# An antibody Fv against a Cro/CI family regulator

The target is a Cro/CI family transcriptional regulator from Xanthomonadales. The site is mostly helical, centred on its C-terminal half, with contributions from nearby loops.

Target sequence: MDIHPITKAEAIAAYGGNASALARALGITPSAIYQWPEGPVAEVHALKLRFVLKPDVFGQMGQGTGSEAA

Starting Fv: VH: EVQLVESGGGLVQPGGSLRLSCAASGFTSDIYSEHWVRQAPGKGLEWVARILADGSDIRYADSVKGRFTISADTSKNTAYLQMNSLRAEDTAVYYCSRIEVEENELADVWGQGTLVTVSS VL: DIQMTQSPSSLSASVGDRVTITCRASQDVGFYLAWYQQKPGKAPKLLIYSYDTLASGVPSRFSGSRSGTDFTLTISSLQPEDFATYYCQQMYSSPWTFGQGTKVEIK

This is the structural model for those sequences.
Amino acid sequence: MDIHPITKAEAIAAYGGNASALARALGITPSAIYQWPEGPVAEVHALKLRFVLKPDVFGQMGQGTGSEAA
Amino acid sequence: EVQLVESGGGLVQPGGSLRLSCAASGFTSDIYSEHWVRQAPGKGLEWVARILADGSDIRYADSVKGRFTISADTSKNTAYLQMNSLRAEDTAVYYCSRIEVEENELADVWGQGTLVTVSS
Amino acid sequence: DIQMTQSPSSLSASVGDRVTITCRASQDVGFYLAWYQQKPGKAPKLLIYSYDTLASGVPSRFSGSRSGTDFTLTISSLQPEDFATYYCQQMYSSPWTFGQGTKVEIK
Repeated sequence: MDIHPITKAEAIAAYGGNASALARALGITPSAIYQWPEGPVAEVHALKLRFVLKPDVFGQMGQGTGSEAA
Repeated sequence: EVQLVESGGGLVQPGGSLRLSCAASGFTSDIYSEHWVRQAPGKGLEWVARILADGSDIRYADSVKGRFTISADTSKNTAYLQMNSLRAEDTAVYYCSRIEVEENELADVWGQGTLVTVSS
Repeated sequence: DIQMTQSPSSLSASVGDRVTITCRASQDVGFYLAWYQQKPGKAPKLLIYSYDTLASGVPSRFSGSRSGTDFTLTISSLQPEDFATYYCQQMYSSPWTFGQGTKVEIK
């Protein structure tokens, strides 16, 4: 089963391009985010973003309204 | 052990007000959302409202917008549902639930509910 | 608002039966579909999220599937503890609407 992944770029964009804001929301340091590889974020972060932090933003990503890949 | 306990339900006349509380204990995560879900007697579940742990990102069902207000006091680990202008159709058991992520899994916790009866 | 329509409204089944319950969304909700079990006098319990992912502690006889906007909960071999009412819920957009429920009764 492949769920549309949330990419690092998409996660940061959901917080206005502010990696520090994303870090605070996820309970991690900004340094940790800067060290993330490009592409999909880890499962634990994706679940938090989808179901807790930003469900209305990330709900539509599974629909293809946003880009399929990233 | 994690637990949610609702309180504040009771009998009220139409047009009246009640404030429900959802007290949380045993939780260790700061990253969660709390929800109110109601169930009229003999009927199905109806989602009512949500609030993010930090008090931001509040959403309501259309049937309660303008009448109900969800809030949270993180220092007391308690969420609230202020219900104003109550109507007969608001009669239900009101559950609070918490959604969080643990070890790469989505987890939910529910209270046992508190009954609100709106009747003349 | 997204409407979730469950069928059937109720069914009677015997221990050991394969049971299927369907839930149709009024628009595409992607994979954002959850299933709950509720026994009389108790709060609901999450069974499945992301339409096919079992919540912790849920027996493997429960499974979920999707075809477009149609979602199915399957119990492969019904056990005595599975007699309950089942609800679907979309988690795609607020309000996070529930289906009307399906009551599974012992025959």

Every complex here is a model, and every binding outcome is a prediction drawn from such models rather than a measurement. Numbering is sequential along each chain. Each trial is compared with the best design so far, the reference, which is initially the starting Fv.

## The contacts around target V52 to D56

Trial 1 combines heavy-chain R50I with light-chain G30P and Y49K, for a large predicted loss. No reliable binding pose emerges. In the reference, heavy-chain R50 hydrogen-bonds to the backbone of target V52 and lies against P55. Isoleucine cannot donate that side-chain bond, which may matter, since the other two positions only graze the target.

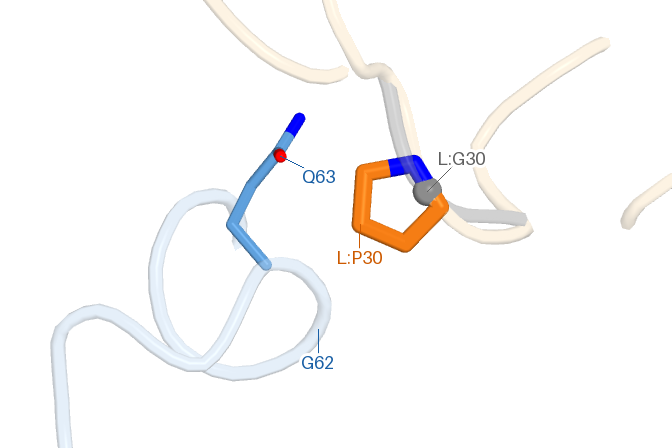
Light-chain G30P near target G62 and Q63, overlaid on the earlier pose, with the old side chain gray, the new one orange and target residues blue. Each close-up shows one of several predicted models, with close polar atoms joined by dashes; only those that persist from model to model count as bonds in the text.

Trial 2, heavy-chain I31L with light-chain Y51G, Y92A and S94E, underperforms in silico. The new leucine trades target L26 for V52. Removing the tyrosines gives up packing on target M1 and most of that on G59, Q60 and Q63. Light-chain S94 hydrogen-bonds to target D56, whereas glutamate puts a like charge beside it. Any of these could contribute.

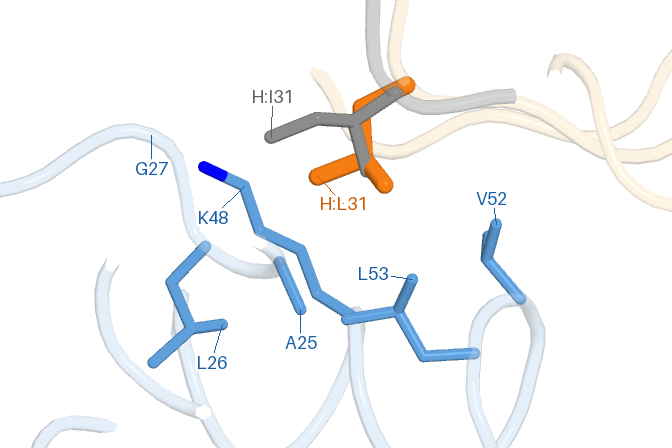
Heavy-chain I31L among target L26, K48, V52 and L53.

Heavy-chain L52F and L106I with light-chain S94R give a large predicted loss in trial 3. The old leucines rest on target V52 and L53, and on F51, respectively. Arginine might seem a natural partner for target D56, but the model finds no dependable pose in which to judge it.

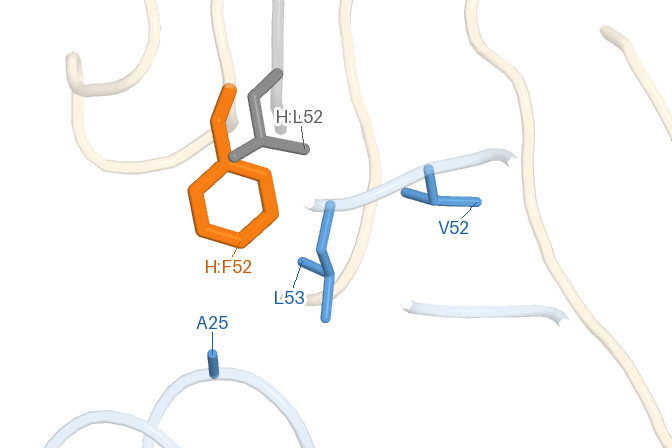
Heavy-chain L52F beside target A25, V52 and L53.

In trial 4, heavy-chain R50D with light-chain V29Y and M91V underperforms badly in silico, again without a convincing pose. The methionine's contact with target F51 is at stake, but so is heavy-chain R50. Both substitutions of that arginine accompany large losses, suggesting that its reach and hydrogen bonding matter.

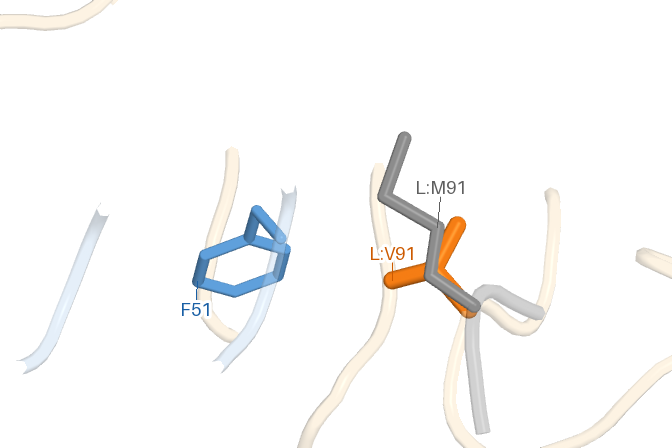
Light-chain M91V by target F51, overlaid on the earlier pose.

## Target F51 and its flanks

Trial 5 makes heavy-chain I31V, I99L and N104S plus light-chain F31S, with no appreciable predicted change. Valine keeps the isoleucine's contacts, and heavy-chain L99 packs against target F51, which I99 only brushes. Meanwhile, the serines give up the asparagine's hold on target E43 and V44 and the phenylalanine's on I3 and R50. These effects may cancel.

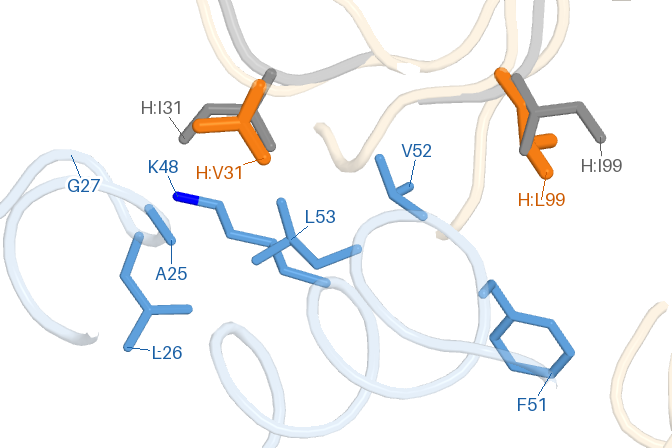
Heavy-chain I31V and I99L with target L26, K48, F51, V52 and L53.

Trial 6, heavy-chain A53N and I99L with light-chain M91L and S93R, outperforms the reference in silico. Both new leucines sit against target F51, plausibly a snugger hydrophobic fit around the ring. Heavy-chain N53 makes no lasting contact, light-chain R93 only skims target D56 and Q60, and light-chain S94 loses a hydrogen bond to D56. No single change can take the credit, and all four are carried forward.

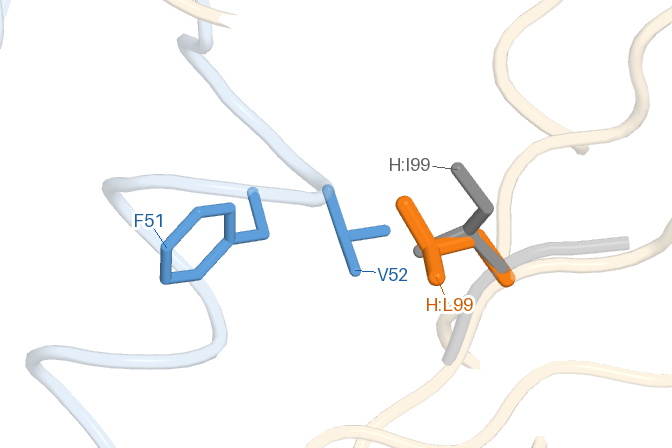
Heavy-chain I99L next to target F51 and V52.

With heavy-chain S29D and light-chain F31S and D52S, trial 7 comes out level in silico. The aspartate forms a salt bridge with target K48, but heavy-chain I31 slips off L26 and K48 toward A25. Light-chain S31 touches target I3 but not R50, and light-chain position 52 has no steady contact either way. The reference stands.

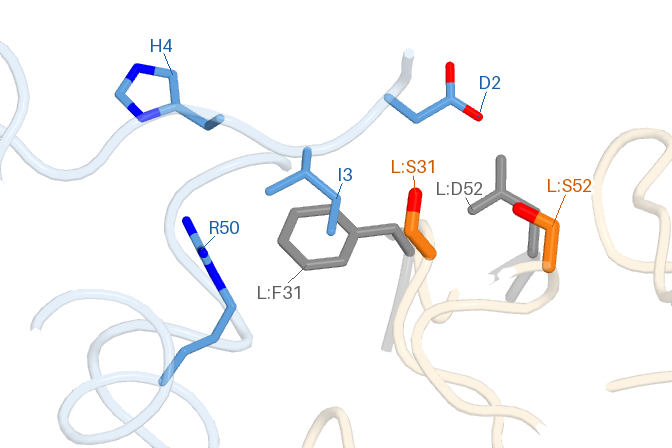
Light-chain F31S and D52S near target D2, I3 and R50.

Trial 8 brings heavy-chain L52N together with light-chain F31S and Y32L, for a predicted gain. The asparagine replaces purely nonpolar contact with hydrogen bonds to the backbone of target V52 and L53. Heavy-chain R50 exchanges its own bond to V52 for a salt bridge with target D56. Light-chain L32 loses the tyrosine's hydrogen bonds but still covers target R50, F51 and G59. Since F31S also appears in two neutral trials, the other changes are likelier contributors. This becomes the reference.

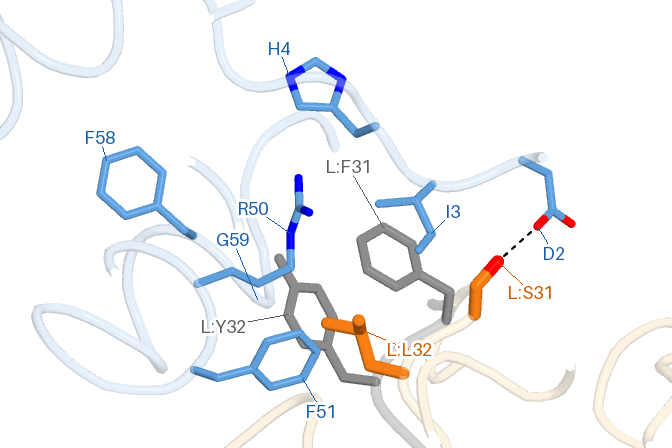
Light-chain Y32L and F31S facing target I3, R50, F51 and G59.

Heavy-chain S33Q, S56D and L106W, in trial 9, produce a large predicted loss. The serines lie just at the surface of target F51, V52 and L53, and the leucine packs on F51. Larger side chains may crowd this patch, though there is no trustworthy pose to confirm it.

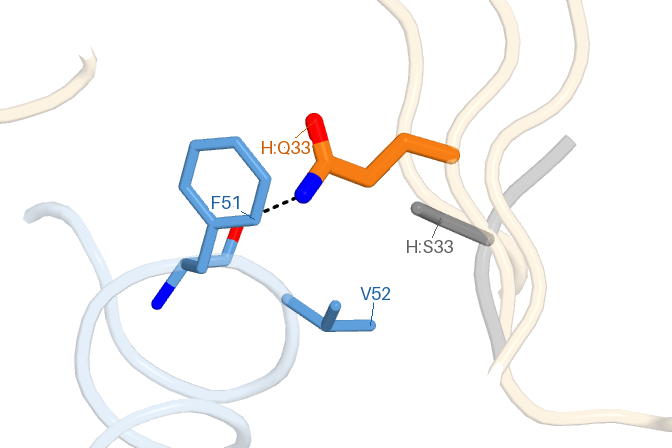
Heavy-chain S33Q beside target F51 and V52.

## The heavy-chain rim and the central patch

Trial 10 tests heavy-chain I31V, D54E and E105S with light-chain G30S, and outperforms the reference in silico. Valine trades target V52 for L26, while the longer glutamate reaches A25, where aspartate has no steady contact. Heavy-chain L99 regains the packing on target F51 lost in trial 8, although heavy-chain N52 lets go of V52. Neither serine adds a contact. Better coverage of the rim may explain the gain, and all four changes are kept.

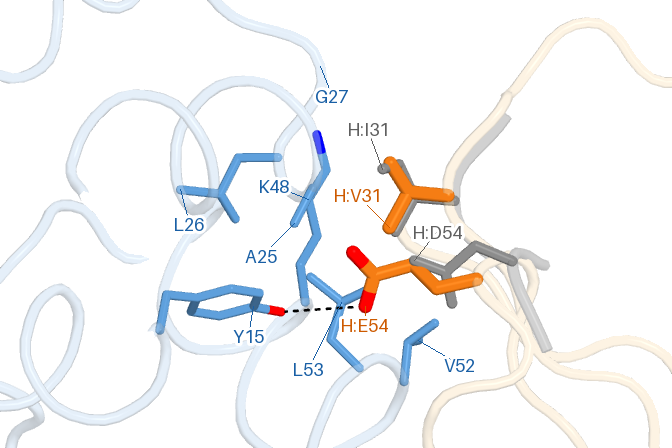
Heavy-chain I31V and D54E near target A25, L26, K48 and L53.

Trial 11, heavy-chain Y32R, D57N and L106V with light-chain L91I, shows a large predicted loss. The asparagine turns a like-charge encounter with target D56 into a hydrogen bond, yet heavy-chain R50 and light-chain S94 both lose their bonds to D56. The new arginine, like the tyrosine, only grazes target V52. Valine and isoleucine still touch target F51, but their beta-branched shapes may fit less well than leucine.

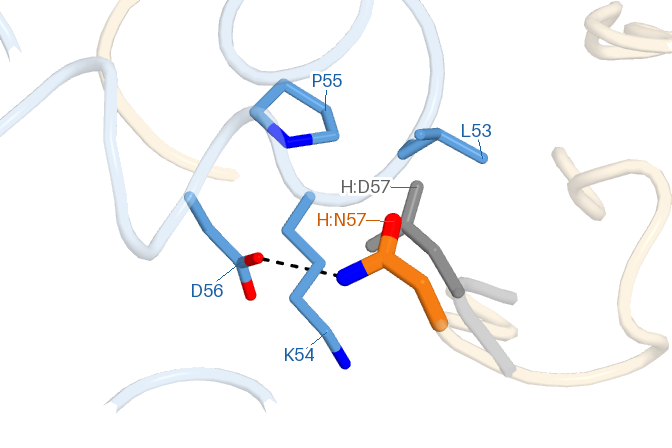
Heavy-chain D57N alongside target K54, P55 and D56.

Heavy-chain L99V and L106I with light-chain L32I and Y49R underperform heavily in silico in trial 12, leaving no credible pose. The tyrosine is marginal to the interface, but all three leucines bear on target F51. Every replacement of heavy-chain L106 has come with a large loss, which hints that shape matters here as well as hydrophobicity.

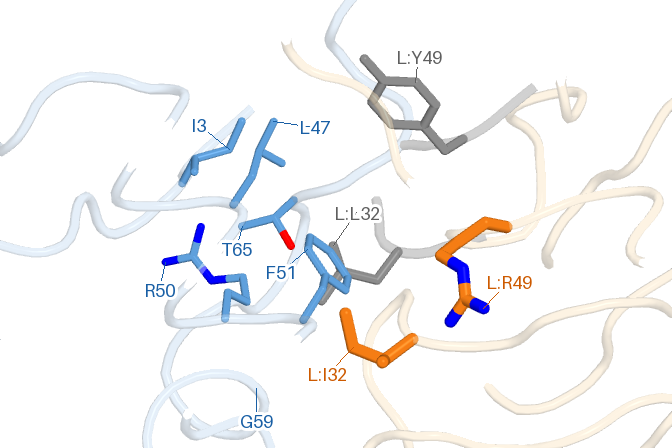
Light-chain L32I and Y49R near target L47, R50, F51 and G59.

Trial 13 joins heavy-chain V31T, E54D and D57E to light-chain L32F, for a predicted loss. Threonine hydrogen-bonds to the backbone of target A25, glutamate pairs with K54, and phenylalanine adds packing on R50. In exchange, the changed positions lose packing on target L26, A25 and P55. Salt bridges from heavy-chain R50 to target D56 and from light-chain R66 to target D2 also go, apparently outweighing the additions.

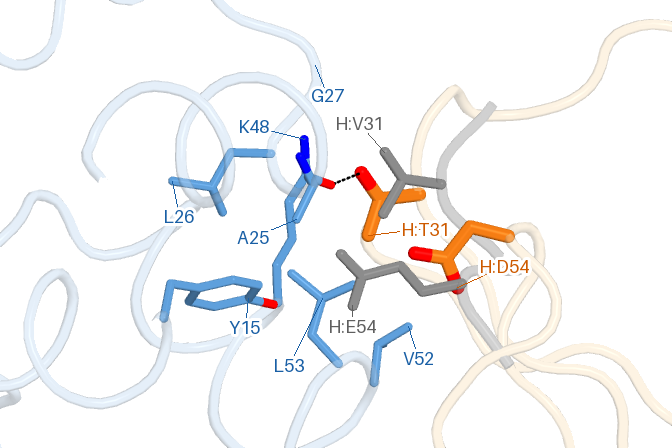
Heavy-chain V31T and E54D near target A25, L26, K48 and L53.

In trial 14, heavy-chain S33F, N52D, E54W and R59M give a large predicted loss and no settled pose. Aspartate cannot donate the asparagine's hydrogen bond to the backbone of target L53, and methionine cannot replace the arginine's salt bridge with D56. The two aromatic rings may also be hard to accommodate.

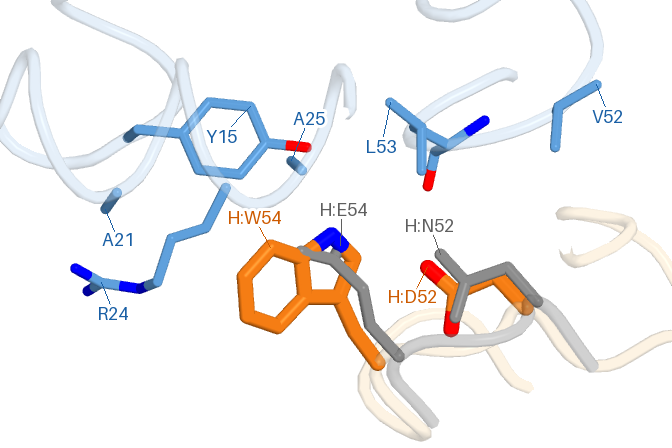
Heavy-chain E54W and N52D by target A25, V52 and L53, overlaid on the earlier pose.

## Heavy-chain position 33 and the light-chain loops

Trial 15, heavy-chain S33G and S56V with light-chain Y49W and Y51F, underperforms in silico. Tryptophan makes new contacts with target M1, L47 and F51, while phenylalanine, like the tyrosine it replaces, scarcely meets D2. However, heavy-chain L99 comes off target F51, and the serines' faint contacts with F51 and L53 vanish. The tryptophan may simply be displacing better packing.

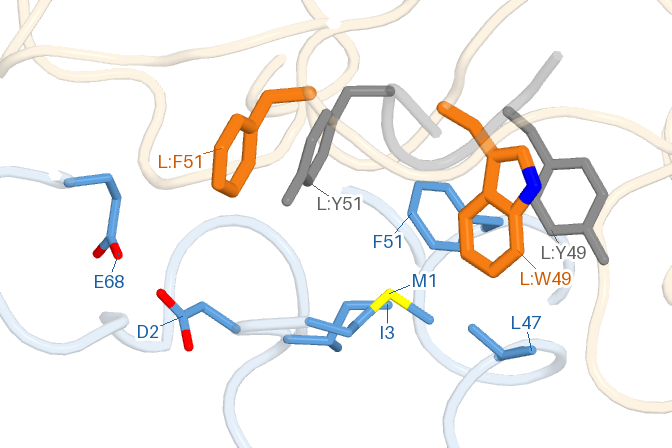
Light-chain Y49W and Y51F near target M1, D2, L47 and F51.

Heavy-chain S33W and S56L with light-chain S94Y and W96R bring a large predicted loss in trial 16. In the reference, light-chain S94 bonds to target D56 and light-chain W96 covers P55, and both side chains are replaced. As with every enlargement of heavy-chain S33, the model cannot place the Fv reliably, consistent with little room there.

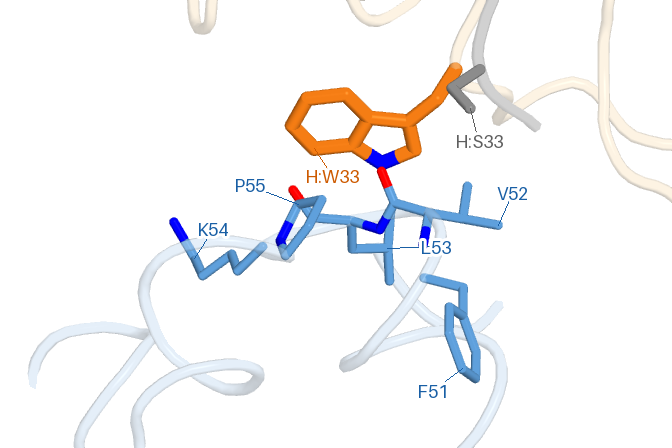
Heavy-chain S33W near target F51, V52 and P55, overlaid on the earlier pose.

Trial 17, heavy-chain E54D and L99M with light-chain L32F, underperforms by a wide margin in silico. Methionine keeps contact with target F51 and phenylalanine adds R50, but aspartate no longer reaches A25. Heavy-chain N104 also loses packing on target E43, and light-chain Y92 on Q63. E54D and L32F again accompany a loss, though these modest contact differences do not explain its size.

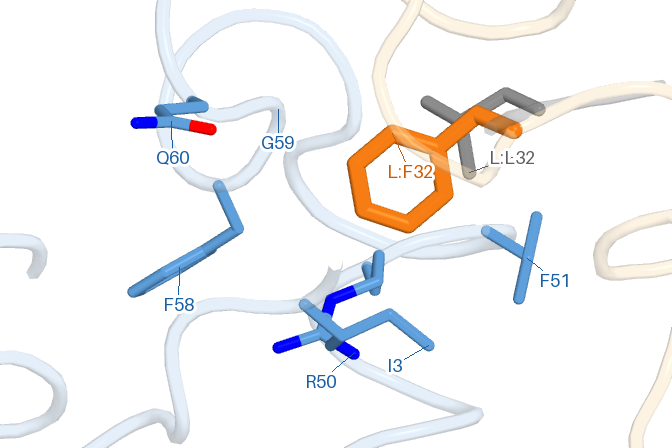
Light-chain L32F against target R50, F51 and G59.

## What this target asks of a binder

The best design is that of trial 10, which accumulates the changes of trials 6, 8 and 10. It far outperforms the start in silico, with a confidently modelled interface.

Final Fv: VH: EVQLVESGGGLVQPGGSLRLSCAASGFTSDVYSEHWVRQAPGKGLEWVARINNEGSDIRYADSVKGRFTISADTSKNTAYLQMNSLRAEDTAVYYCSRLEVEENSLADVWGQGTLVTVSS VL: DIQMTQSPSSLSASVGDRVTITCRASQDVSSLLAWYQQKPGKAPKLLIYSYDTLASGVPSRFSGSRSGTDFTLTISSLQPEDFATYYCQQLYRSPWTFGQGTKVEIK

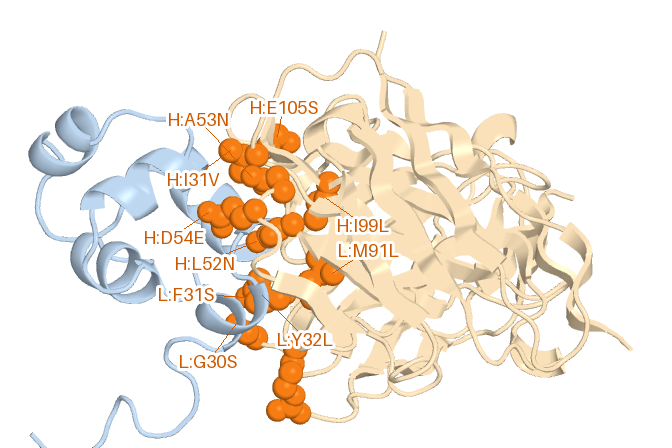
The final complex, with the target pale blue, the binder pale orange and side chains that differ from the start as orange spheres.

The predictions favor leucines around target F51, at heavy-chain 99 and 106 and light-chain 32 and 91. They favor positive or hydrogen-bonding partners for target D56, supplied by heavy-chain R50 and R59 and light-chain S94. Between these sites, heavy-chain N52 donates a hydrogen bond to the backbone of target L53, and light-chain W96 covers P55.

At the rim, the favored design places a compact hydrophobic residue, heavy-chain V31, on target L26, K48 and L53, and a longer one, the acidic heavy-chain E54, against A25. It keeps heavy-chain V101 and N104 along the target helix from E43 to K48, and the aromatic light-chain Y92 over target G59, Q60 and Q63.

The predictions disfavor bulk at heavy-chain 33 and light-chain 94, replacement of heavy-chain R50, and beta-branched or bulkier substitutes for the central leucines. Because the changes come in groups, these preferences are inferences, but new peripheral contacts do not appear to repay a disturbed fit around target F51 and D56.